A phenylalanine stands out on one helix of the target, small ribosomal subunit protein uS15z from the BOP clade of grasses. With a nearby isoleucine and leucine, it forms a hydrophobic patch surrounded by lysines and arginines.

Target sequence: MGRMHSRGKGISSSAIPYKRTPPSWVKTAAADVEEMIMKAAKKGQMPSQIGVVLRDQHGIPLVKSVTGSKILRILKAHGLAPEIPEDLYFLIKKAVAIRKHLERNRKDKDSKFRLILVESRIHRLARYYKRTKKLPPTWKYESTTASTLVA

The starting design, a 94-residue minibinder: GLREYVREIAKKFTLSELVEIAKNLKEEAIEEGEDEDVIFLTDILYKLLKEAKEFKDDPAENARRILKYFLNFIIEEFPEDKVEKVLKLVLNYH

Co-folded model of the target and the binder:
């Protein structure tokens, strides 16, 4: 007798019970949302961070429902898309932070092990993105210059 | 299970031996054209063991610590049969 009749969880995916056409001012709101997206990207924010800001500070939970396009697609249309995929960017950022920490804490064994694991994930993910053509085949992670990719 | 392999490996081999075993397994996996996951796992294991060896203060404990860390990290990202294969290759190495 498993948990086959557990209900009441995972219902949030049905938060939109019916189609509602936007009010006539939605075109103005959509342009404002796109401007917010572009402004945040110019400050160096990644698509997921931009989505959080729009939700938390501006009450916009679903950019696609207002603008018709995902944040990344909007950024690509304006030439503001990040050079590397967001998940790879955050892994590189983590590796840079660990290396900076290790410059001051050279005896921190756990951080040295964690750096090896994070860098291995970077190489595996980069290989995947090269195969799926989301990164140039000549792209390489280099720990000595990695800080320039995420600063 | 996989934790038993880790315990047996830590009992059977010194840290220096584990570094050499992992290096050889990585090279053998590349030469034999093994599965990409196996090659990647042996490479990670080698790098972690090599780094653990650079700490001179307690080789036996560092070996146990790194083998546990390897297992815990890998369980979430790799098929269990690939992880088991690599651990068996280490345990039965000679």
């Amino acid at each position: 007798m498993g948990r086959m009749h557990s209900r009441g969880k995972g219902i949030s995916s049905s938060a939109i019970p019916y189609k509602r056409t936007p009010p006539s001012w939605v075109k103005t709101a959509a342009a404002d949302v796109e401007e917010m997206i572009m402004k945040a990207a110019k400050k160096g924010q990644m698509p997921s961070q931009i989505g959080v800001v729009l939700r938390d500070q501006h009450g916009i939970p679903l950019v696609k429902s207002v603008t018709g396009s995902k944040i990344l697609r909007i950024l690509k249309a304006h030439g503001l898309a990040p050079e590397i995929p967001e998940d790879l960017y955050f892994l590189i950022k983590k590796a840079v932070a660990i290396r900076k920490h290790l410059e001051r804490n050279r005896k921190d064994k756990d951080s040295k092990f964690r750096l090896i694991l994070v860098e291995s994930r970077i190489h595996r993910l980069a290989r995947y993105y090269k195969r799926t053509k989301k990164l140039p085949p000549t792209w390489k992670y280099e720990s000595t210059t990695a800080s320039t990719l995420v600063a | 299970g996989l934790r038993e392999y880790v315990r047996e490996i830590a009992k059977k081999f010194t840290l220096s031996e584990l570094v050499e075993i992992a290096k050889n397994l990585k090279e053998e996996a590349i030469e034999e054209g093994e599965d990409e996951d196996v090659i990647f796992l042996t490479d990670i294991l080698y790098k972690l063991l090599k780094e653990a060896k650079e700490f001179k203060d307690d080789p036996a404990e560092n070996a146990r610590r790194i083998l546990k860390y390897f297992l815990n990290f890998i369980i979430e990202e790799f098929p269990e049969d690939k992880v088991e294969k690599v651990l068996k290759l280490v345990l039965n190495y000679h």

The structures and binding effects described here are model predictions, and experiments might show something different. The binder faced the target with helices 3 and 4. Each variant was made from the working design, the best binder up to that point, and every mutated position belongs to the binder.

## Position 52

Changing A to Q at position 52 was predicted to impair binding. The alanine, on helix 3, had rested against target F113. The variant could not be placed reliably, but a polar amide may be a poor neighbor for that ring.

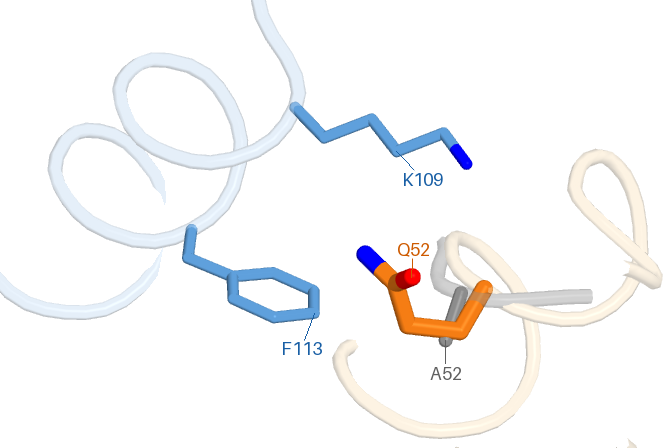
A to Q at position 52 near target K109 and F113, with the old side chain gray, the new one orange and target residues blue. In every panel, a dashed line is a polar contact in that particular model; the text follows the consensus of the predictions, so the two can differ.

## Positions 47 and 55

With K to Y at position 47 and F to W at position 55, computed binding went down sharply. On helix 3, K47 had only grazed target I116, while F55 lay against target K109, K112 and F113. The larger indole may not have fitted there, but the variant's placement was uncertain and neither mutation was tested alone.

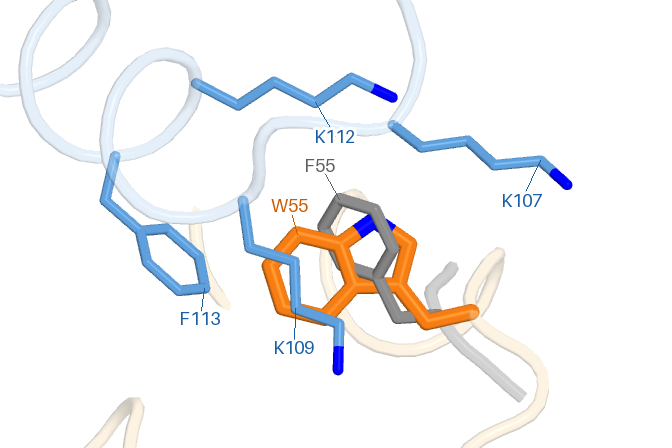
F to W at position 55, with target K107, K109, K112 and F113.

## Positions 52 and 78

Pairing A to L at position 52 with F to L at position 78 left predicted affinity about the same. L52 kept the contact with target F113, suggesting room for a larger nonpolar group, while the loop residue L78 scarcely reached target R124, which F78 had leaned on. Binder K68 gained a salt bridge to target D110, and binder D57 lost one to target K109.

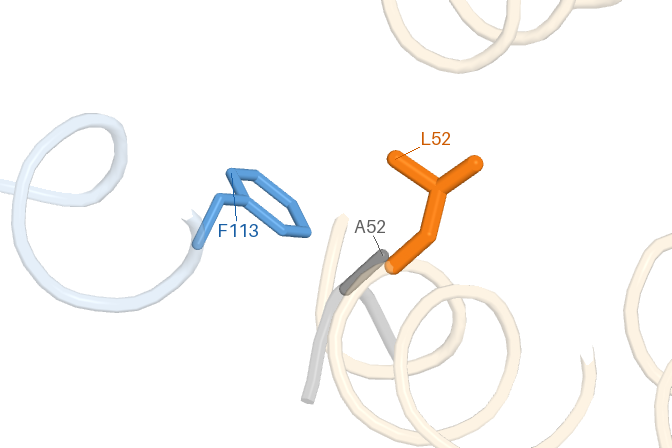
A to L at position 52, beside target F113.

## Positions 65 and 77

R to L at position 65 and E to D at position 77, both on helix 4, were computed to be neutral together. Leucine still touched target F113 and removed a positive charge from beside target K109. Aspartate preserved the salt bridge to target R121 and added a backbone hydrogen bond with target R124, to no net benefit.

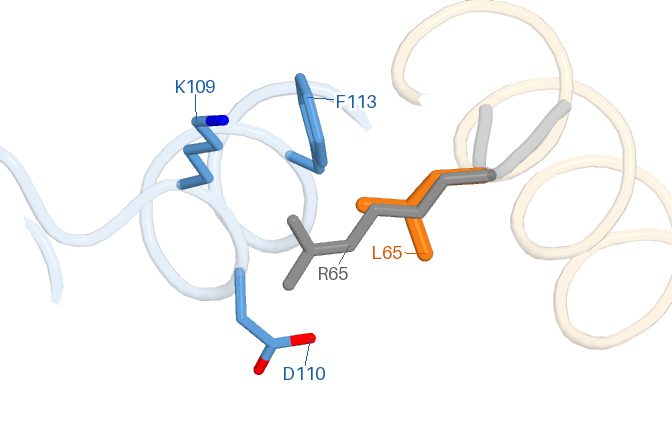
R to L at position 65, with target K109, D110 and F113.

## Positions 57, 65 and 73

After D to E at position 57, R to Q at position 65 and F to L at position 73, predicted affinity decreased greatly. The loop residue D57 had paired with target K109, R65 had touched target F113, and F73 had covered target L117 and R121. Losing that ring may have mattered, though no dependable complex emerged to distinguish the three effects.

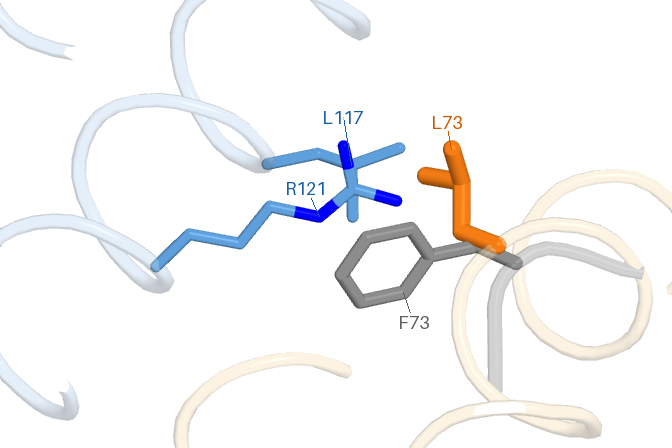
F to L at position 73 near target L117 and R121, with the variant overlaid on the earlier design's pose.

## Position 47

K to E at position 47 was computed to be unfavorable. An acid might seem suited to so basic a target, but the lysine's only contact had been a slight one with the nonpolar target I116. With the variant's placement unresolved, the contacts did not explain the loss.

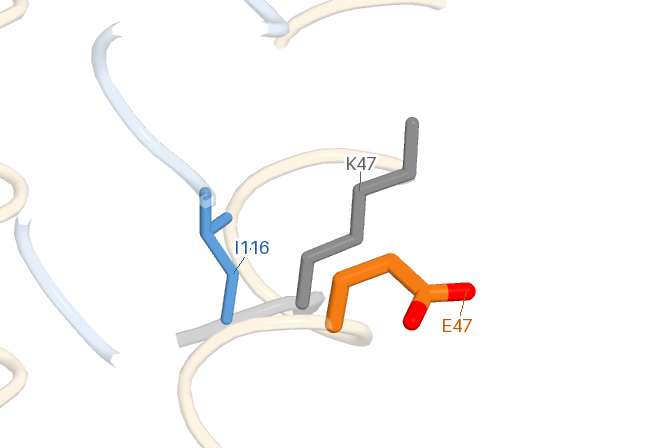
K to E at position 47, beside target I116.

## Positions 51 and 77

Together, E to A at position 51 and E to W at position 77 were predicted to improve binding. The glutamates had formed salt bridges with target K112 and R121, respectively, and the new side chains simply packed against those residues. Position 51 no longer reached target F113 and I116, and binder F55 gained contact with target K107.

Removing a carboxylate from the edge of the hydrophobic patch may have helped, though neither mutation was isolated. This variant replaced the starting design as the working design.

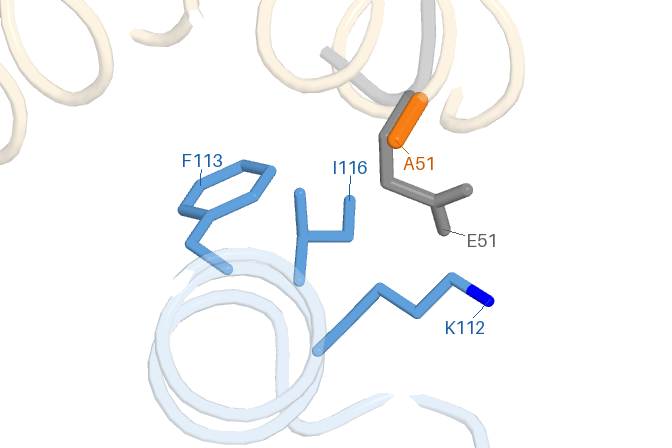
E to A at position 51, with target K112, F113 and I116.

## Positions 40 and 48

When F to E at position 40 accompanied L to W at position 48, computed binding went down. F40 had touched target H123 and R124, whereas E40 made a salt bridge with R124 and a hydrogen bond to target S120. Further along helix 3, L48 had spanned target F113, I116 and L117, but tryptophan reached only F113. Binder D57 and N62 also lost their links to target K109. Poorer coverage of the patch plausibly outweighed the new polar contacts.

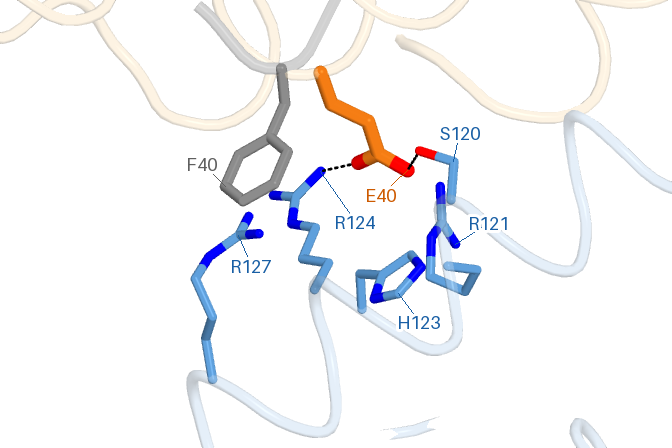
F to E at position 40, with target S120, H123, R124 and R127.

## Positions 36, 55 and 78

The combination of E to A at position 36, F to M at position 55 and F to Y at position 78 was computed to be highly unfavorable. Alanine could not replace the salt bridges from E36 to target R127 and R131. F55 had lain among target K107, K109 and K112, and F78 against target R124. No trustworthy structure showed which change mattered most.

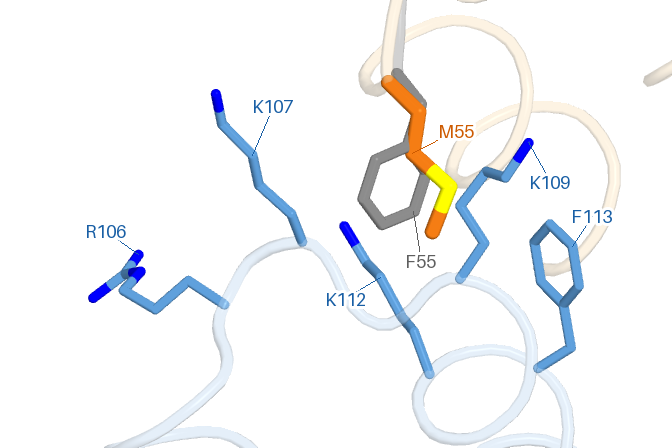
F to M at position 55, with target K107, K109, K112 and F113.

## Positions 51 and 74

A to M at position 51 with I to M at position 74 decreased predicted affinity steeply. A51 had contacted target K112, while I74 on helix 4 only brushed target L117. Crowding at the interface or disturbed packing within the binder could have been responsible, but the new contacts were uncertain.

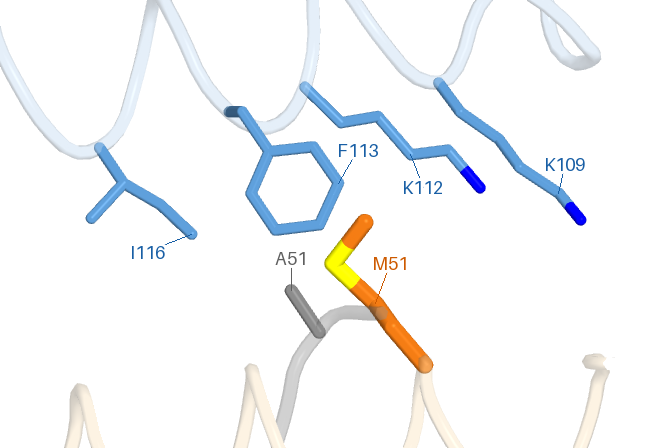
A to M at position 51, with target K109, K112, F113 and I116.

## Position 66

On its own, I to N at position 66 was predicted to impair binding severely. The isoleucine had pressed against target F113 from helix 4. Although the variant found no well-defined placement, a likely reason is the cost of burying a polar amide beside the ring.

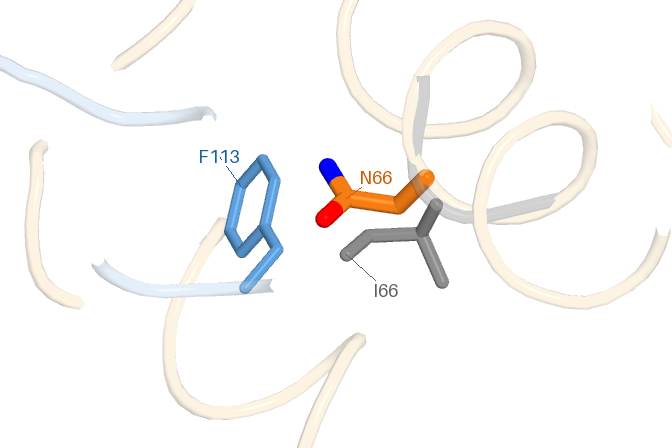
I to N at position 66 near target F113, with the variant superimposed on the earlier design's pose.

## Position 77

W to F at position 77 left computed binding essentially unchanged. Either ring lay against target R121, so the extra bulk of tryptophan seemed to add little. The working design kept W77.

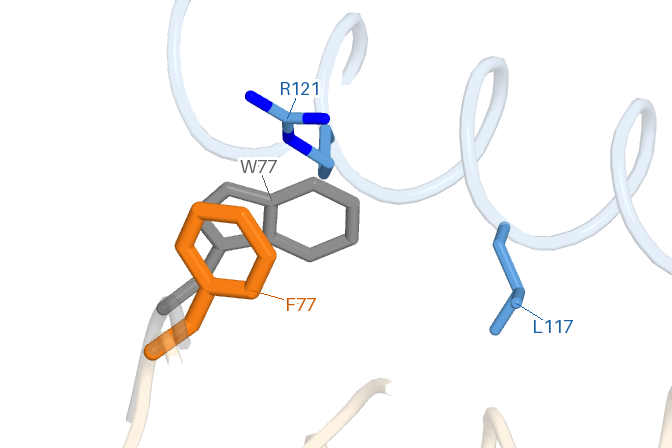
W to F at position 77, with target L117 and R121.

## Position 40

With F to D at position 40, predicted affinity increased. The phenylalanine had packed against target H123 and R124. Aspartate stayed against R124 and formed salt bridges with both it and target R127, suggesting that this arginine cluster preferred an opposite charge to a ring. That also hinted that W48 was the liability in the earlier variant carrying E40. D40 was carried forward.

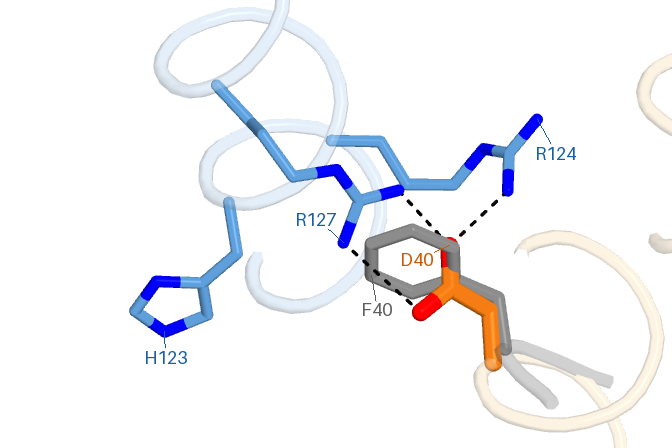
F to D at position 40, with target H123, R124 and R127.

## Positions 10, 66 and 77

A to Q at position 10, I to A at position 66 and W to E at position 77 were jointly computed to be favorable. Position 10, on helix 1, had no lasting target contact before or after. A66 still touched target F113, so asparagine had probably suffered from its polarity more than its size. E77 restored the salt bridge to target R121.

Binder Y69 also gained a hydrogen bond to target R114 and contact with target L117, while binder R65 no longer sat close to the like-charged target K109. Credit could not be divided among the mutations, and all three entered the working design.

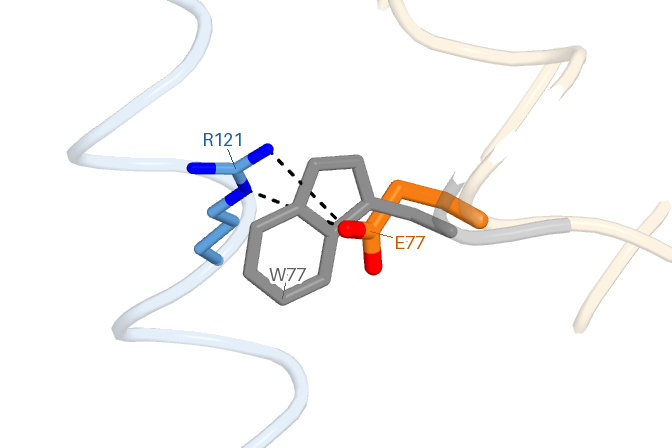
W to E at position 77, beside target R121.

## Position 11

K to E at position 11 made no appreciable difference to predicted affinity. Neither side chain engaged the target consistently, so the added negative charge had no partner there.

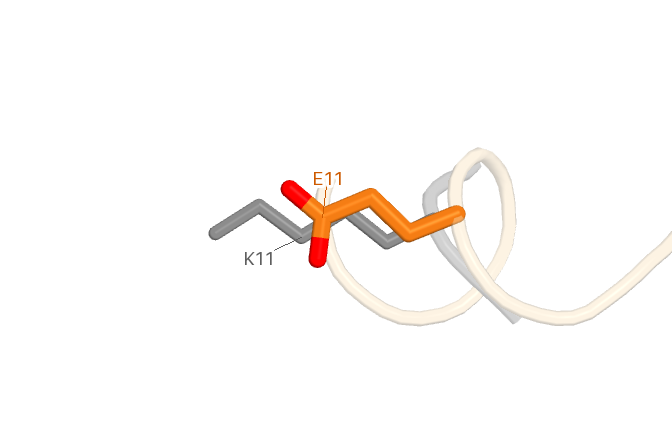
K to E at position 11, with no target residue near enough to draw.

## Positions 11 and 78

When K to E at position 11 was combined with F to Y at position 78, computed binding held steady. Tyrosine lay against target R124 as phenylalanine had. That arginine traded its salt bridge with binder D40 for one with binder E77, perhaps an even exchange.

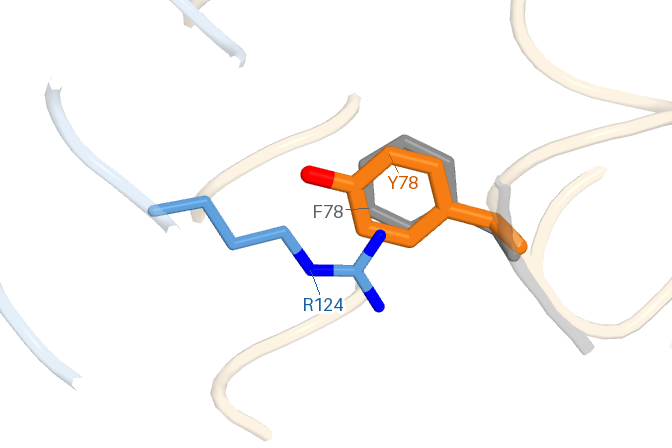
F to Y at position 78, beside target R124.

## Positions 73 and 78

F to Y at both positions 73 and 78 was predicted to have little effect on binding. Y73 retained contact with target L117 but lost target R121. Y78 stayed against target R124, which again switched from binder D40 to E77.

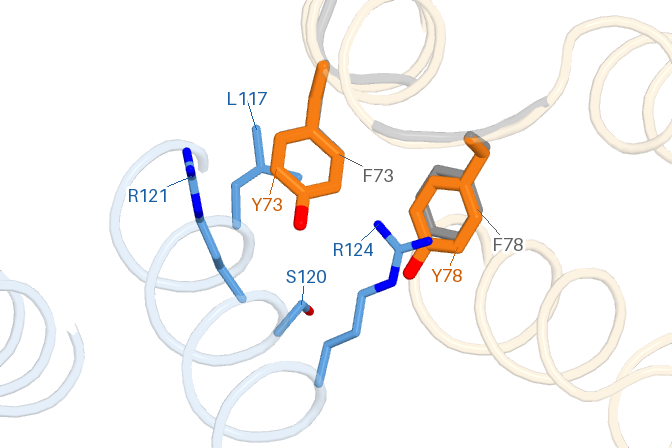
F to Y at positions 73 and 78, with target L117, S120, R121 and R124.

## Position 30

After I to E at position 30, predicted affinity stayed level. This helix 2 position made no persistent target contact with either side chain, and the mutation was not kept.

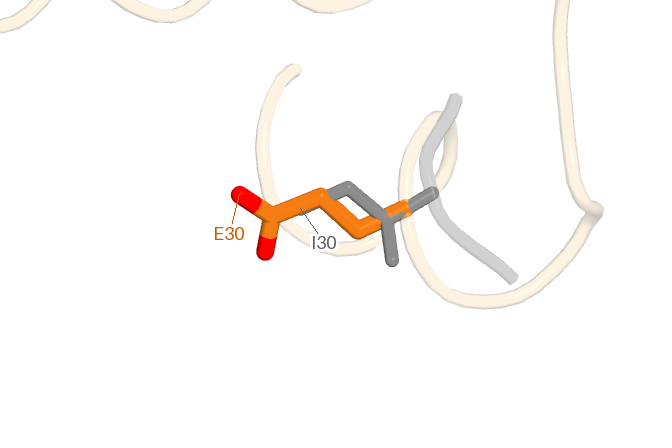
I to E at position 30, with no target residue close enough to show.

## What the predictions favored

The best design carried A to Q at position 10, F to D at position 40, E to A at position 51 and I to A at position 66, with position 77 back at its original glutamate. Its computed binding was far better than that of the start, and its interface was modelled with confidence.

Final sequence: GLREYVREIQKKFTLSELVEIAKNLKEEAIEEGEDEDVIDLTDILYKLLKAAKEFKDDPAENARRALKYFLNFIIEEFPEDKVEKVLKLVLNYH

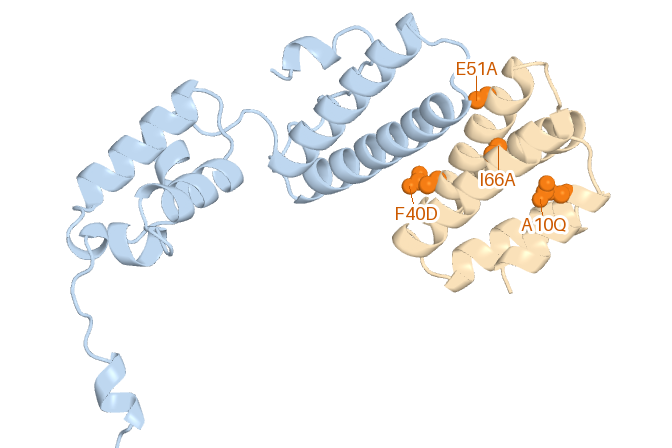
The final complex, with the target pale blue, the binder pale orange and side chains that differ from the start as orange spheres.

The predictions favored a nonpolar surface over target F113, I116 and L117. Binder L48 spanned all three, A52 and A66 sat against F113, and the rings of Y69 and F73 covered L117. At the edge, a small A51 and an aromatic F55 met the target's lysines. The basic surroundings were best matched by acids with direct partners: binder E36, D37 and D40 at the cluster of target R124, R127 and R131, binder D57 at target K109, and binder E77 at target R121, although position 77 also accepted rings.

Acids added away from the interface brought no predicted gain. The clearest things to avoid were polar amides at positions 52 and 66, beside target F113, and glutamate at position 47. Variants with several mutations also argued, less certainly, against bulkier side chains at positions 48 and 51, replacing F55, and giving up the ring at position 73 or the acid at position 36.